An antibody Fv against a Photosystem I iron-sulfur center

How does a binder grip a surface where aromatic rings, arginines and exposed backbone lie side by side? Rings invite nonpolar packing, while charged and polar groups give up their water reluctantly unless offered a partner. That was the problem posed by our target, a Photosystem I iron-sulfur center from Bacillota.

The target sequence: MMAYEQKNNQPYTVRVYEQGCKECGYCIKVCPRNVFVQANYFNDKGYRPVQVKFPEKCIGCRRCFFACPDFSIDVKQGGKDSL

The starting Fv: VH: QVQLVQSGAEVKKPGASVKVSCKASGYTSTYYFIHWVRQAPGQGLEWMGETFAGTGAATYNEKFKGKATMTRDTSTSTAYMELSSLRSEDTAVYYCTIEILGNPESTYWGQGTLVTVSS VL: DIVMTQTPLSLSVTPGQPASISCRSSQSLYNSDDGYSLEWYLQKPGQSPKLLIYKGSNRASGVPDRFSGSGSGTDFTLKISRVEAEDVGVYYCFQTYDLPYTFGQGTKLEIK

Co-folded model of the target and the binder:
Amino acid sequence: MMAYEQKNNQPYTVRVYEQGCKECGYCIKVCPRNVFVQANYFNDKGYRPVQVKFPEKCIGCRRCFFACPDFSIDVKQGGKDSL
Amino acid sequence: QVQLVQSGAEVKKPGASVKVSCKASGYTSTYYFIHWVRQAPGQGLEWMGETFAGTGAATYNEKFKGKATMTRDTSTSTAYMELSSLRSEDTAVYYCTIEILGNPESTYWGQGTLVTVSS
Amino acid sequence: DIVMTQTPLSLSVTPGQPASISCRSSQSLYNSDDGYSLEWYLQKPGQSPKLLIYKGSNRASGVPDRFSGSGSGTDFTLKISRVEAEDVGVYYCFQTYDLPYTFGQGTKLEIK
Repeated sequence: MMAYEQKNNQPYTVRVYEQGCKECGYCIKVCPRNVFVQANYFNDKGYRPVQVKFPEKCIGCRRCFFACPDFSIDVKQGGKDSL
Repeated sequence: QVQLVQSGAEVKKPGASVKVSCKASGYTSTYYFIHWVRQAPGQGLEWMGETFAGTGAATYNEKFKGKATMTRDTSTSTAYMELSSLRSEDTAVYYCTIEILGNPESTYWGQGTLVTVSS
Repeated sequence: DIVMTQTPLSLSVTPGQPASISCRSSQSLYNSDDGYSLEWYLQKPGQSPKLLIYKGSNRASGVPDRFSGSGSGTDFTLKISRVEAEDVGVYYCFQTYDLPYTFGQGTKLEIK
């Protein structure tokens, strides 16, 4: 597992505001690295929100942020040494 | 059904800029990405970047940051790519192509726009 | 950047004979159970590229069944079971696994 990481630190932080998610599935469809999965529980509005399952796979493309109609996803670049 | 029609060929002098357009028809949603791909004469294909039609946000290949600016106008279903500070090595055919969300085989290409940069 | 290396760069084939084009990536393109982030395109003379294969092995709509894609990890192959005159052009592999997305250098297929 650790032998497959390109870096020991994660260059990007991906966060989901789960109570804002309405389970449209666009972030799952657009993510080139399958970072997200649908939860097996419901949020307060009765939707199954998406979870960040594999944050280490994120490449920083921000496609998920662009495609979220509920503005519930944020992607931040970690550390000072990037870009 | 979906069609992409690009603007006509352009001849430019070094130092000028050019704006290539790509008009989509036959698809009414804004849930797609527009990609730009260049092909220098006698060369292969090179991915330049993408724009999300819904927001206009763009992700560039680092090689083209500062050279290319990608925008779109949802009211006319038209994507644009502007190339600045043109040099002779920018001579190429520039293609637009769209990627429709949730449909991995839905890729449609424009006919290409030849941009020639000569002194 | 992921480097995509195609072999051969040029291929001359007698009509009706098979053809095989190899594409090697500098790192794995495996993307879970959904397949590989690898596409094949054909650019016929004077035309825009057209999608043949997506996710490594899936034929795009309207592509004849004589075209097939296979491979795993870093090694991918496009096969044409019986080459026809209309198959002339340049074939490109394309990866969408990591930014920037990159093409192979192309394989020109000709009829001899």

Every structure and effect described here was predicted by computation, and none was checked by experiment. Numbering runs sequentially along each chain, without an antibody scheme. Binder residues are called heavy or light, and all others are the target's.

At the start, the heavy chain faced mainly helical residues. Heavy Tyr31 packed on Tyr26, heavy Leu101 on Tyr26 and Val30, and heavy Phe52 on Phe66 and Ala67, while heavy Glu50 and heavy Glu99 formed salt bridges with Arg63. The light chain faced loops, around Pro32 to Asn34 and at Ile59 and Cys61. Each trial altered the best design so far, which I call the template.

Trial 1 combined heavy Phe33Trp with heavy Glu99Gln and was expected to reduce affinity. The phenylalanine, in CDR-H1, had packed on Val30 and Arg63, and the glutamate, in CDR-H3, had paired with that same arginine. The variant could not be placed reliably. A larger ring or the missing charge might have been responsible.

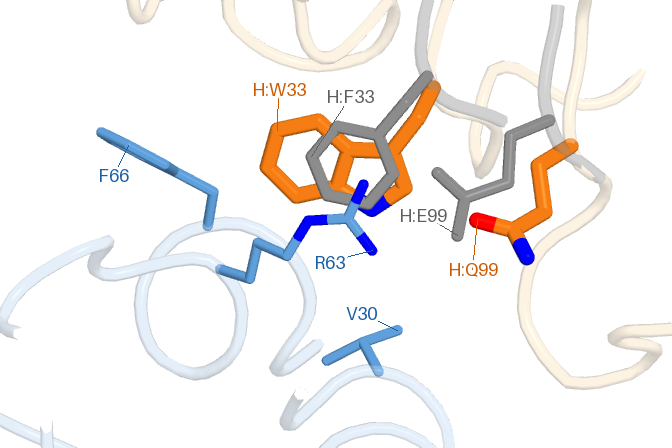
Heavy Phe33Trp and Glu99Gln near Val30, Arg63 and Phe66, with old side chains in gray, new ones in orange and target residues in blue. The close-ups each come from a single predicted structure, whose polar contacts are dashed; some don't hold up in repeat predictions, and the text doesn't count them.

Trial 2, heavy Thr59Val with heavy Glu99Trp, brought a large drop in expected affinity and no trustworthy structure. Valine lacks the hydroxyl with which the CDR-H2 threonine could bond to the Cys61 backbone, and tryptophan offers Arg63 no countercharge. Either loss could have mattered.

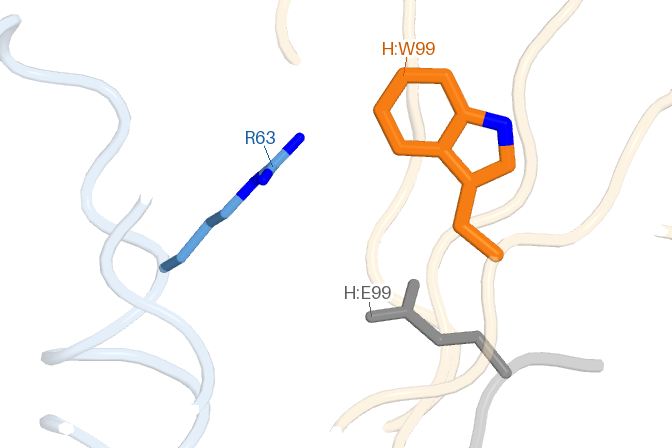
Heavy Glu99Trp beside Arg63.

In trial 3, heavy Ala57Val and light Leu99Trp together lowered expected affinity. The alanine had rested against Phe66, and the leucine, in CDR-L3, against Ile59 and Cys61. Both replacements added bulk where contact already existed, so crowding was plausible, though the new arrangement remained uncertain.

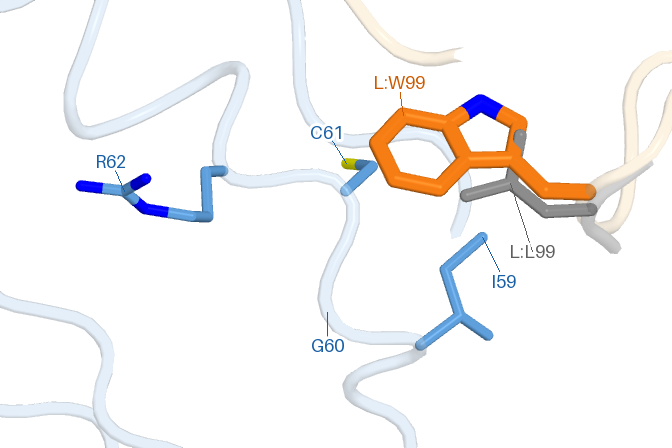
Light Leu99Trp laid onto the template's pose, near Ile59, Gly60, Cys61 and Arg62.

Trial 4 made the single replacement light Ser37Gly, in CDR-L1, and expected affinity stayed about the same. Serine had only grazed Pro32, and glycine made no lasting contact. Heavy Tyr31 picked up Pro69, while light Asn31 lost a hydrogen bond to Asn34. The serine apparently contributed little here, and the template was kept.

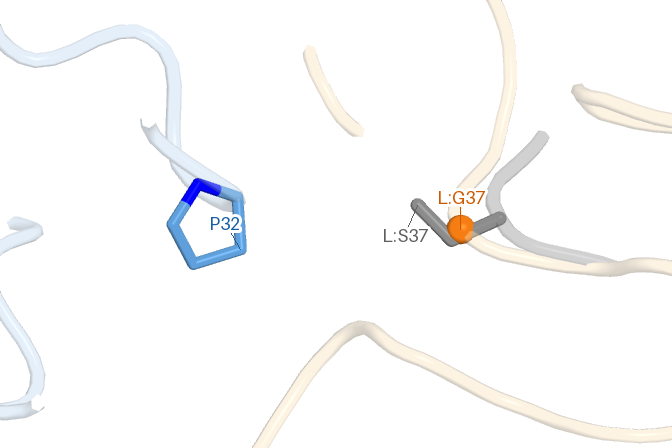
Light Ser37Gly near Pro32.

Trial 5 paired heavy Leu101Gln with light Asn31Phe, which was expected to reduce affinity sharply. A polar amide replaced the CDR-H3 leucine on Tyr26 and Val30, while a nonpolar ring replaced an asparagine that had hydrogen-bonded to Asn34 and the Pro32 backbone. Both seemed chemically mismatched, and no dependable pose emerged.

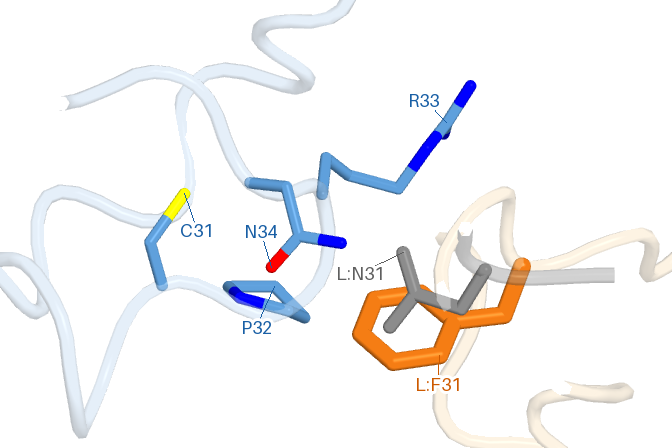
Light Asn31Phe beside target Cys31, Pro32, Arg33 and Asn34.

Trial 6, heavy Leu101Ile alone, was expected to enhance affinity. Isoleucine packed on Tyr26 and Val30 just as leucine had, so the contacts did not explain the gain. Branching closer to the backbone may have suited this nonpolar patch better. The variant became the template.

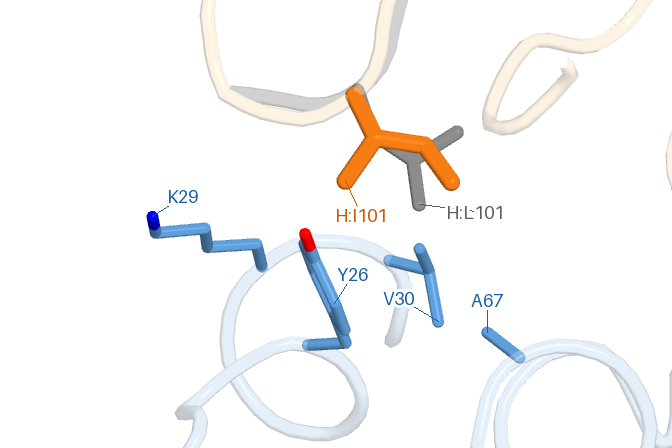
Heavy Leu101Ile among Tyr26, Lys29, Val30 and Ala67.

With heavy Ala57Val and light Thr96Ser in trial 7, expected affinity fell steeply. The CDR-L3 threonine had hardly reached Pro32, whereas the alanine lay directly on Phe66. No pose could be trusted, but a second setback involving this valine suggested limited room beside the ring, without proving it.

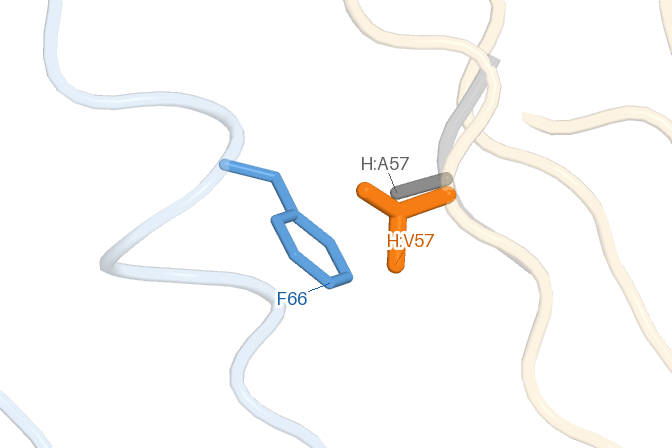
Heavy Ala57Val laid onto the template's pose, next to Phe66.

Trial 8 introduced heavy Tyr31Phe, heavy Glu99Asp and light Thr96Asn, a set expected to reduce affinity greatly. The ring on Tyr26 and Ala67 lost its hydroxyl, the acid facing Arg63 was shortened, and an amide appeared near Pro32. Aspartate may have lacked the reach for the salt bridge, but with the structure unresolved, the cause stayed open.

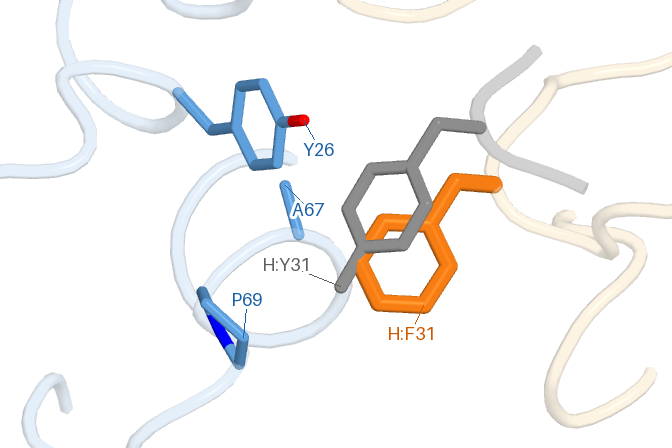
Heavy Tyr31Phe near Tyr26, Ala67 and Pro69.

Trial 9 brought together heavy Tyr31Trp, heavy Thr55Tyr and heavy Gly102Ala, and expected affinity rose. Tryptophan kept the packing on Tyr26 and Ala67, extended it to Pro69, and hydrogen-bonded to the Ala67 backbone, as an indole NH can. In CDR-H2, threonine had only brushed Phe66, whereas tyrosine packed on Phe66 and Phe71. Alanine, like glycine, scarcely met Lys29.

Elsewhere, heavy Ile101 reached Ala67, the light Asn31 backbone bonded to Lys57, and light Ser32 bonded to Asn34. Broader aromatic coverage was a likely explanation, although no replacement was tested alone. All three entered the template.

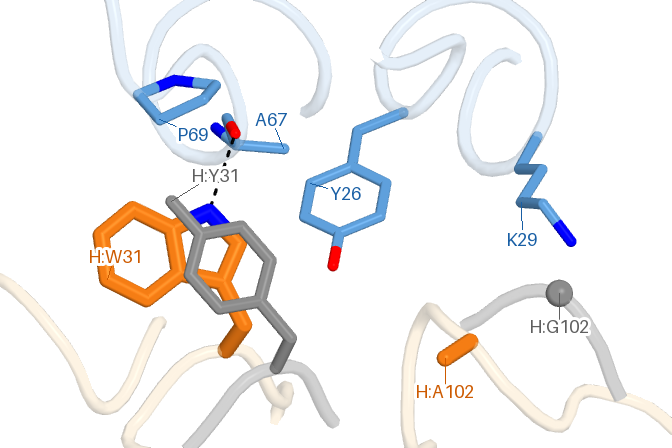
Heavy Tyr31Trp and Gly102Ala with Tyr26, Lys29, Ala67 and Pro69.

For trial 10, heavy Phe52Met plus light Ser37Thr, the expected result was a heavy loss of affinity. A flexible chain replaced the flat ring on Phe66 and Ala67, and a methyl group was added to a serine that by now bonded to the Pro32 backbone. Either might have spoiled the fit, and the model found no convincing placement.

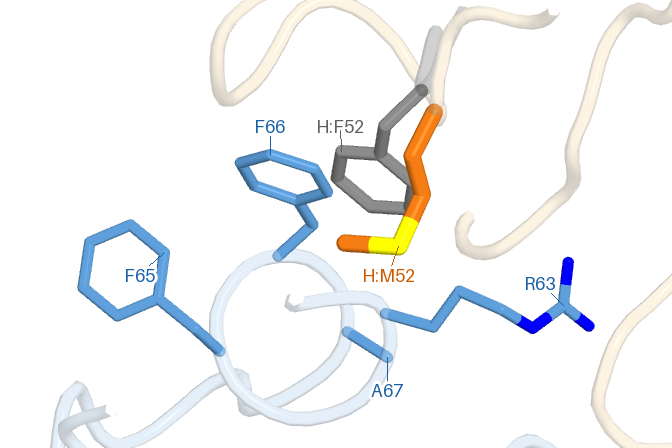
Heavy Phe52Met laid onto the template's pose, among Arg63, Phe65, Phe66 and Ala67.

Trial 11 changed only light Asp98Asn, in CDR-L3, and was expected to reduce affinity substantially. The aspartate had just skimmed Ile59. Asparagine hydrogen-bonded to Arg33, and heavy Thr59 regained its bond to the Cys61 backbone, so the contacts did not account for the loss. Perhaps the negative charge had helped from a distance.

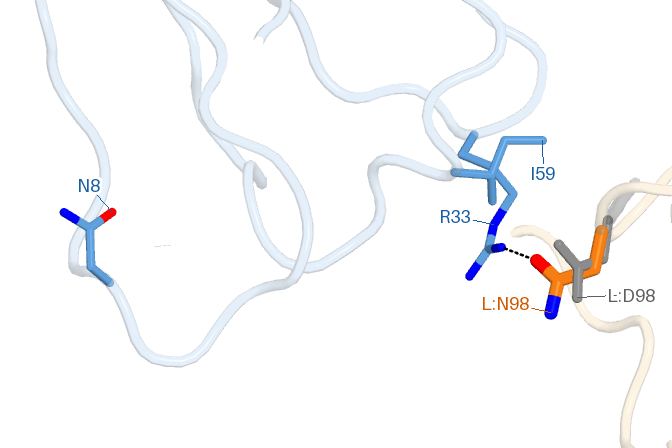
Light Asp98Asn with Asn8, Arg33 and Ile59.

In trial 12, light Thr96Ser and light Leu99Met were expected to enhance affinity. Serine, like threonine, stayed at the fringe of Pro32. Methionine kept leucine's packing on Ile59 and Cys61 and also reached Arg63, perhaps because a slender, flexible chain could follow the surface. The light Asn31 backbone switched from Lys57 to Asn34, and hydrogen bonds from light Ser37 to the Pro32 backbone and from the light Tyr97 backbone to Arg33 disappeared. Both replacements were carried forward, their separate shares unknown.

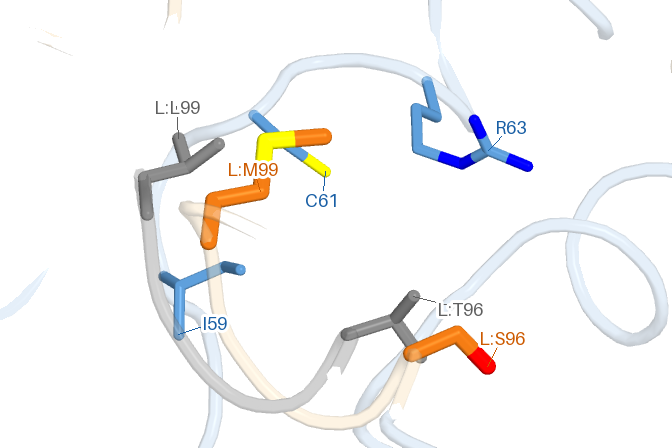
Light Leu99Met and Thr96Ser, shown with Ile59, Cys61 and Arg63.

Trial 13 tried light Asp98Asn on this new template, and expected affinity again dropped sharply. This time the aspartate had formed a salt bridge with Arg33. Asparagine left only a hydrogen bond, and a new one between light Asn31 and Asn34 did not compensate. Since the two side chains are nearly the same size, both trials pointed to charge.

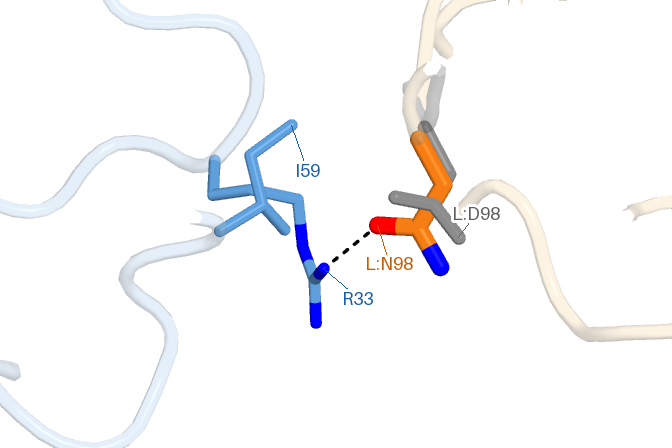
Light Asp98Asn beside Arg33 and Ile59.

Trial 14, light Tyr30Glu with light Ser37Asn, raised expected affinity. Neither tyrosine nor glutamate held a steady contact. Asparagine, however, hydrogen-bonded to the backbone of Pro32, which the shorter serine had been only grazing. That bond was the visible gain, though an added negative charge might also have suited this basic site. The pair joined the template.

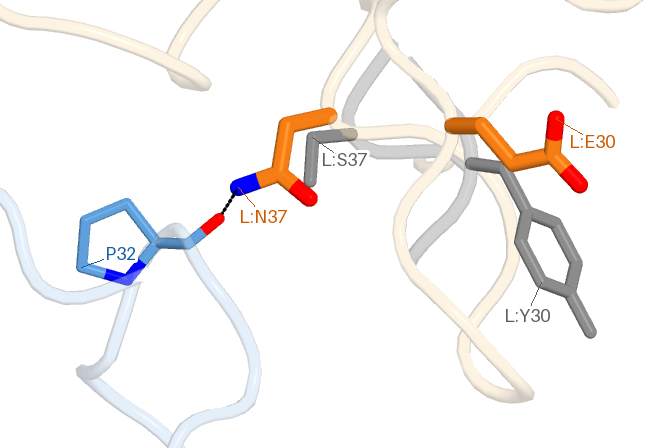
Light Ser37Asn and Tyr30Glu, shown with Pro32.

Trial 15 combined heavy Phe33Tyr and light Tyr97Arg, at a large expected cost in affinity. The new tyrosine kept the packing on Arg63 and added a hydrogen bond to its backbone. The new arginine packed on Arg33, as the old ring had, but brought like charges together, and light Asn31 lost its bond to the Pro32 backbone. Repulsion was a reasonable suspect.

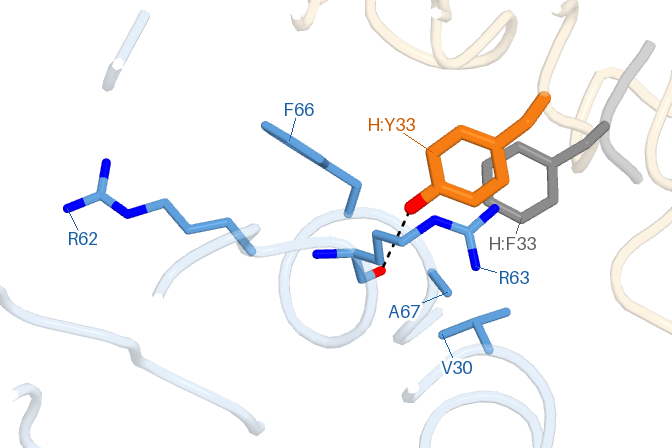
Heavy Phe33Tyr among Val30, Arg62, Arg63, Phe66 and Ala67.

Heavy Phe33Tyr returned in trial 16 with heavy Tyr55Asn, and this pair too was expected to reduce affinity markedly. The bond to the Arg63 backbone reappeared, but asparagine hardly reached Phe66, where tyrosine had packed, and heavy Ile101 lost Ala67. Lost packing could explain this. Yet the added hydroxyl was common to both trials and may have carried a cost of its own.

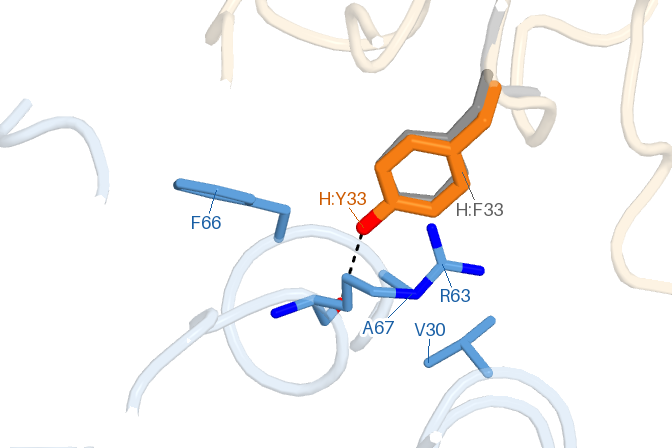
Heavy Phe33Tyr with Val30, Arg63, Phe66 and Ala67, the old binder laid onto the new pose.

Trial 17 made heavy Thr59Val, light Asn31Arg and light Asp34Glu, and expected affinity was much lower. The threonine had only marginal contact with Cys61 and Phe66, and valine merely brushed Cys61. Glutamate lost the aspartate's faint touch on Asn34, while light Ser32 gained a bond there. Arginine bonded to the backbone of target Ile28 and Cys31, abandoning asparagine's bond to the Pro32 backbone and its packing on Arg33 and Asn34. A long cation may have suited this loop poorly.

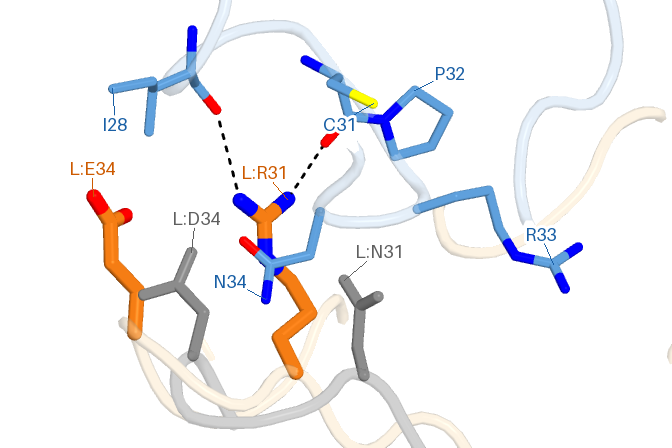
Light Asn31Arg and Asp34Glu near target Ile28, Cys31, Pro32, Arg33 and Asn34.

Trial 18, with heavy Ala102Phe, light Asp34Gly and light Tyr97Lys, was expected to reduce affinity severely. A bulky ring replaced an alanine now packed on Tyr26, an acid near Asn34 was removed, and a cation replaced the ring on Arg33. Crowding and repulsion were both possible, but no credible pose was available to distinguish them.

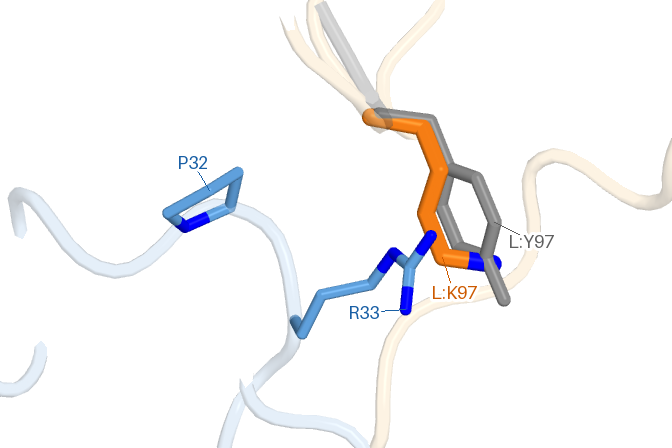
Light Tyr97Lys laid onto the template's pose, beside Pro32 and Arg33.

The best design was therefore the template from trial 14. It carried heavy Tyr31Trp, Thr55Tyr, Leu101Ile and Gly102Ala, with light Tyr30Glu, Ser37Asn, Thr96Ser and Leu99Met. Its interface was modelled with confidence, and its expected affinity was far above that of the start.

Its sequence: VH: QVQLVQSGAEVKKPGASVKVSCKASGYTSTWYFIHWVRQAPGQGLEWMGETFAGYGAATYNEKFKGKATMTRDTSTSTAYMELSSLRSEDTAVYYCTIEIIANPESTYWGQGTLVTVSS VL: DIVMTQTPLSLSVTPGQPASISCRSSQSLENSDDGYNLEWYLQKPGQSPKLLIYKGSNRASGVPDRFSGSGSGTDFTLKISRVEAEDVGVYYCFQSYDMPYTFGQGTKLEIK

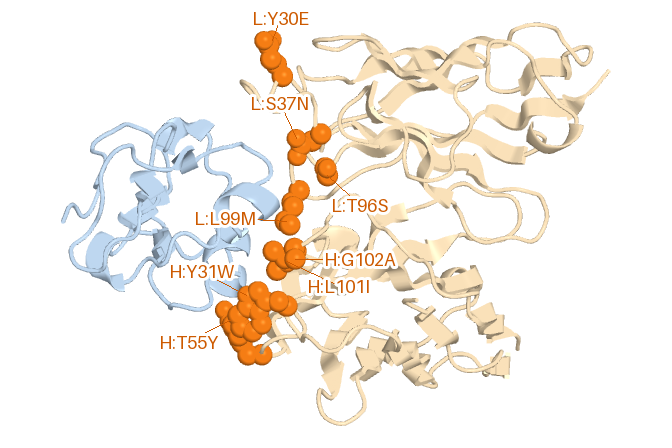
The whole final complex, with the target in pale blue, the binder in pale orange and side chains that differ from the start as orange spheres.

So what does this target want? On its helices, the predictions favored nonpolar coverage: heavy Trp31 across Tyr26, Ala67 and Pro69, heavy Phe52 and Tyr55 on Phe66, and heavy Ile101 on Tyr26, Val30 and Ala67, with small alanines at heavy 57 and 102. At each arginine they favored acid together with packing. Arg63 took heavy Glu50 and Glu99, flanked by heavy Phe33 and light Met99, while Arg33 took light Asp98 and Tyr97. The Pro32 backbone was served by compact amides at light 31 and 37.

The clearest thing to avoid was neutralizing light Asp98. On the weaker evidence of combined replacements, the predictions also disfavored altering heavy Glu99, placing cations near Arg33, enlarging the small alanines or heavy Phe33, and giving up the rings on Phe66. An extra hydrogen bond did not by itself raise expected affinity, and the favored designs kept charges paired and nonpolar surfaces covered.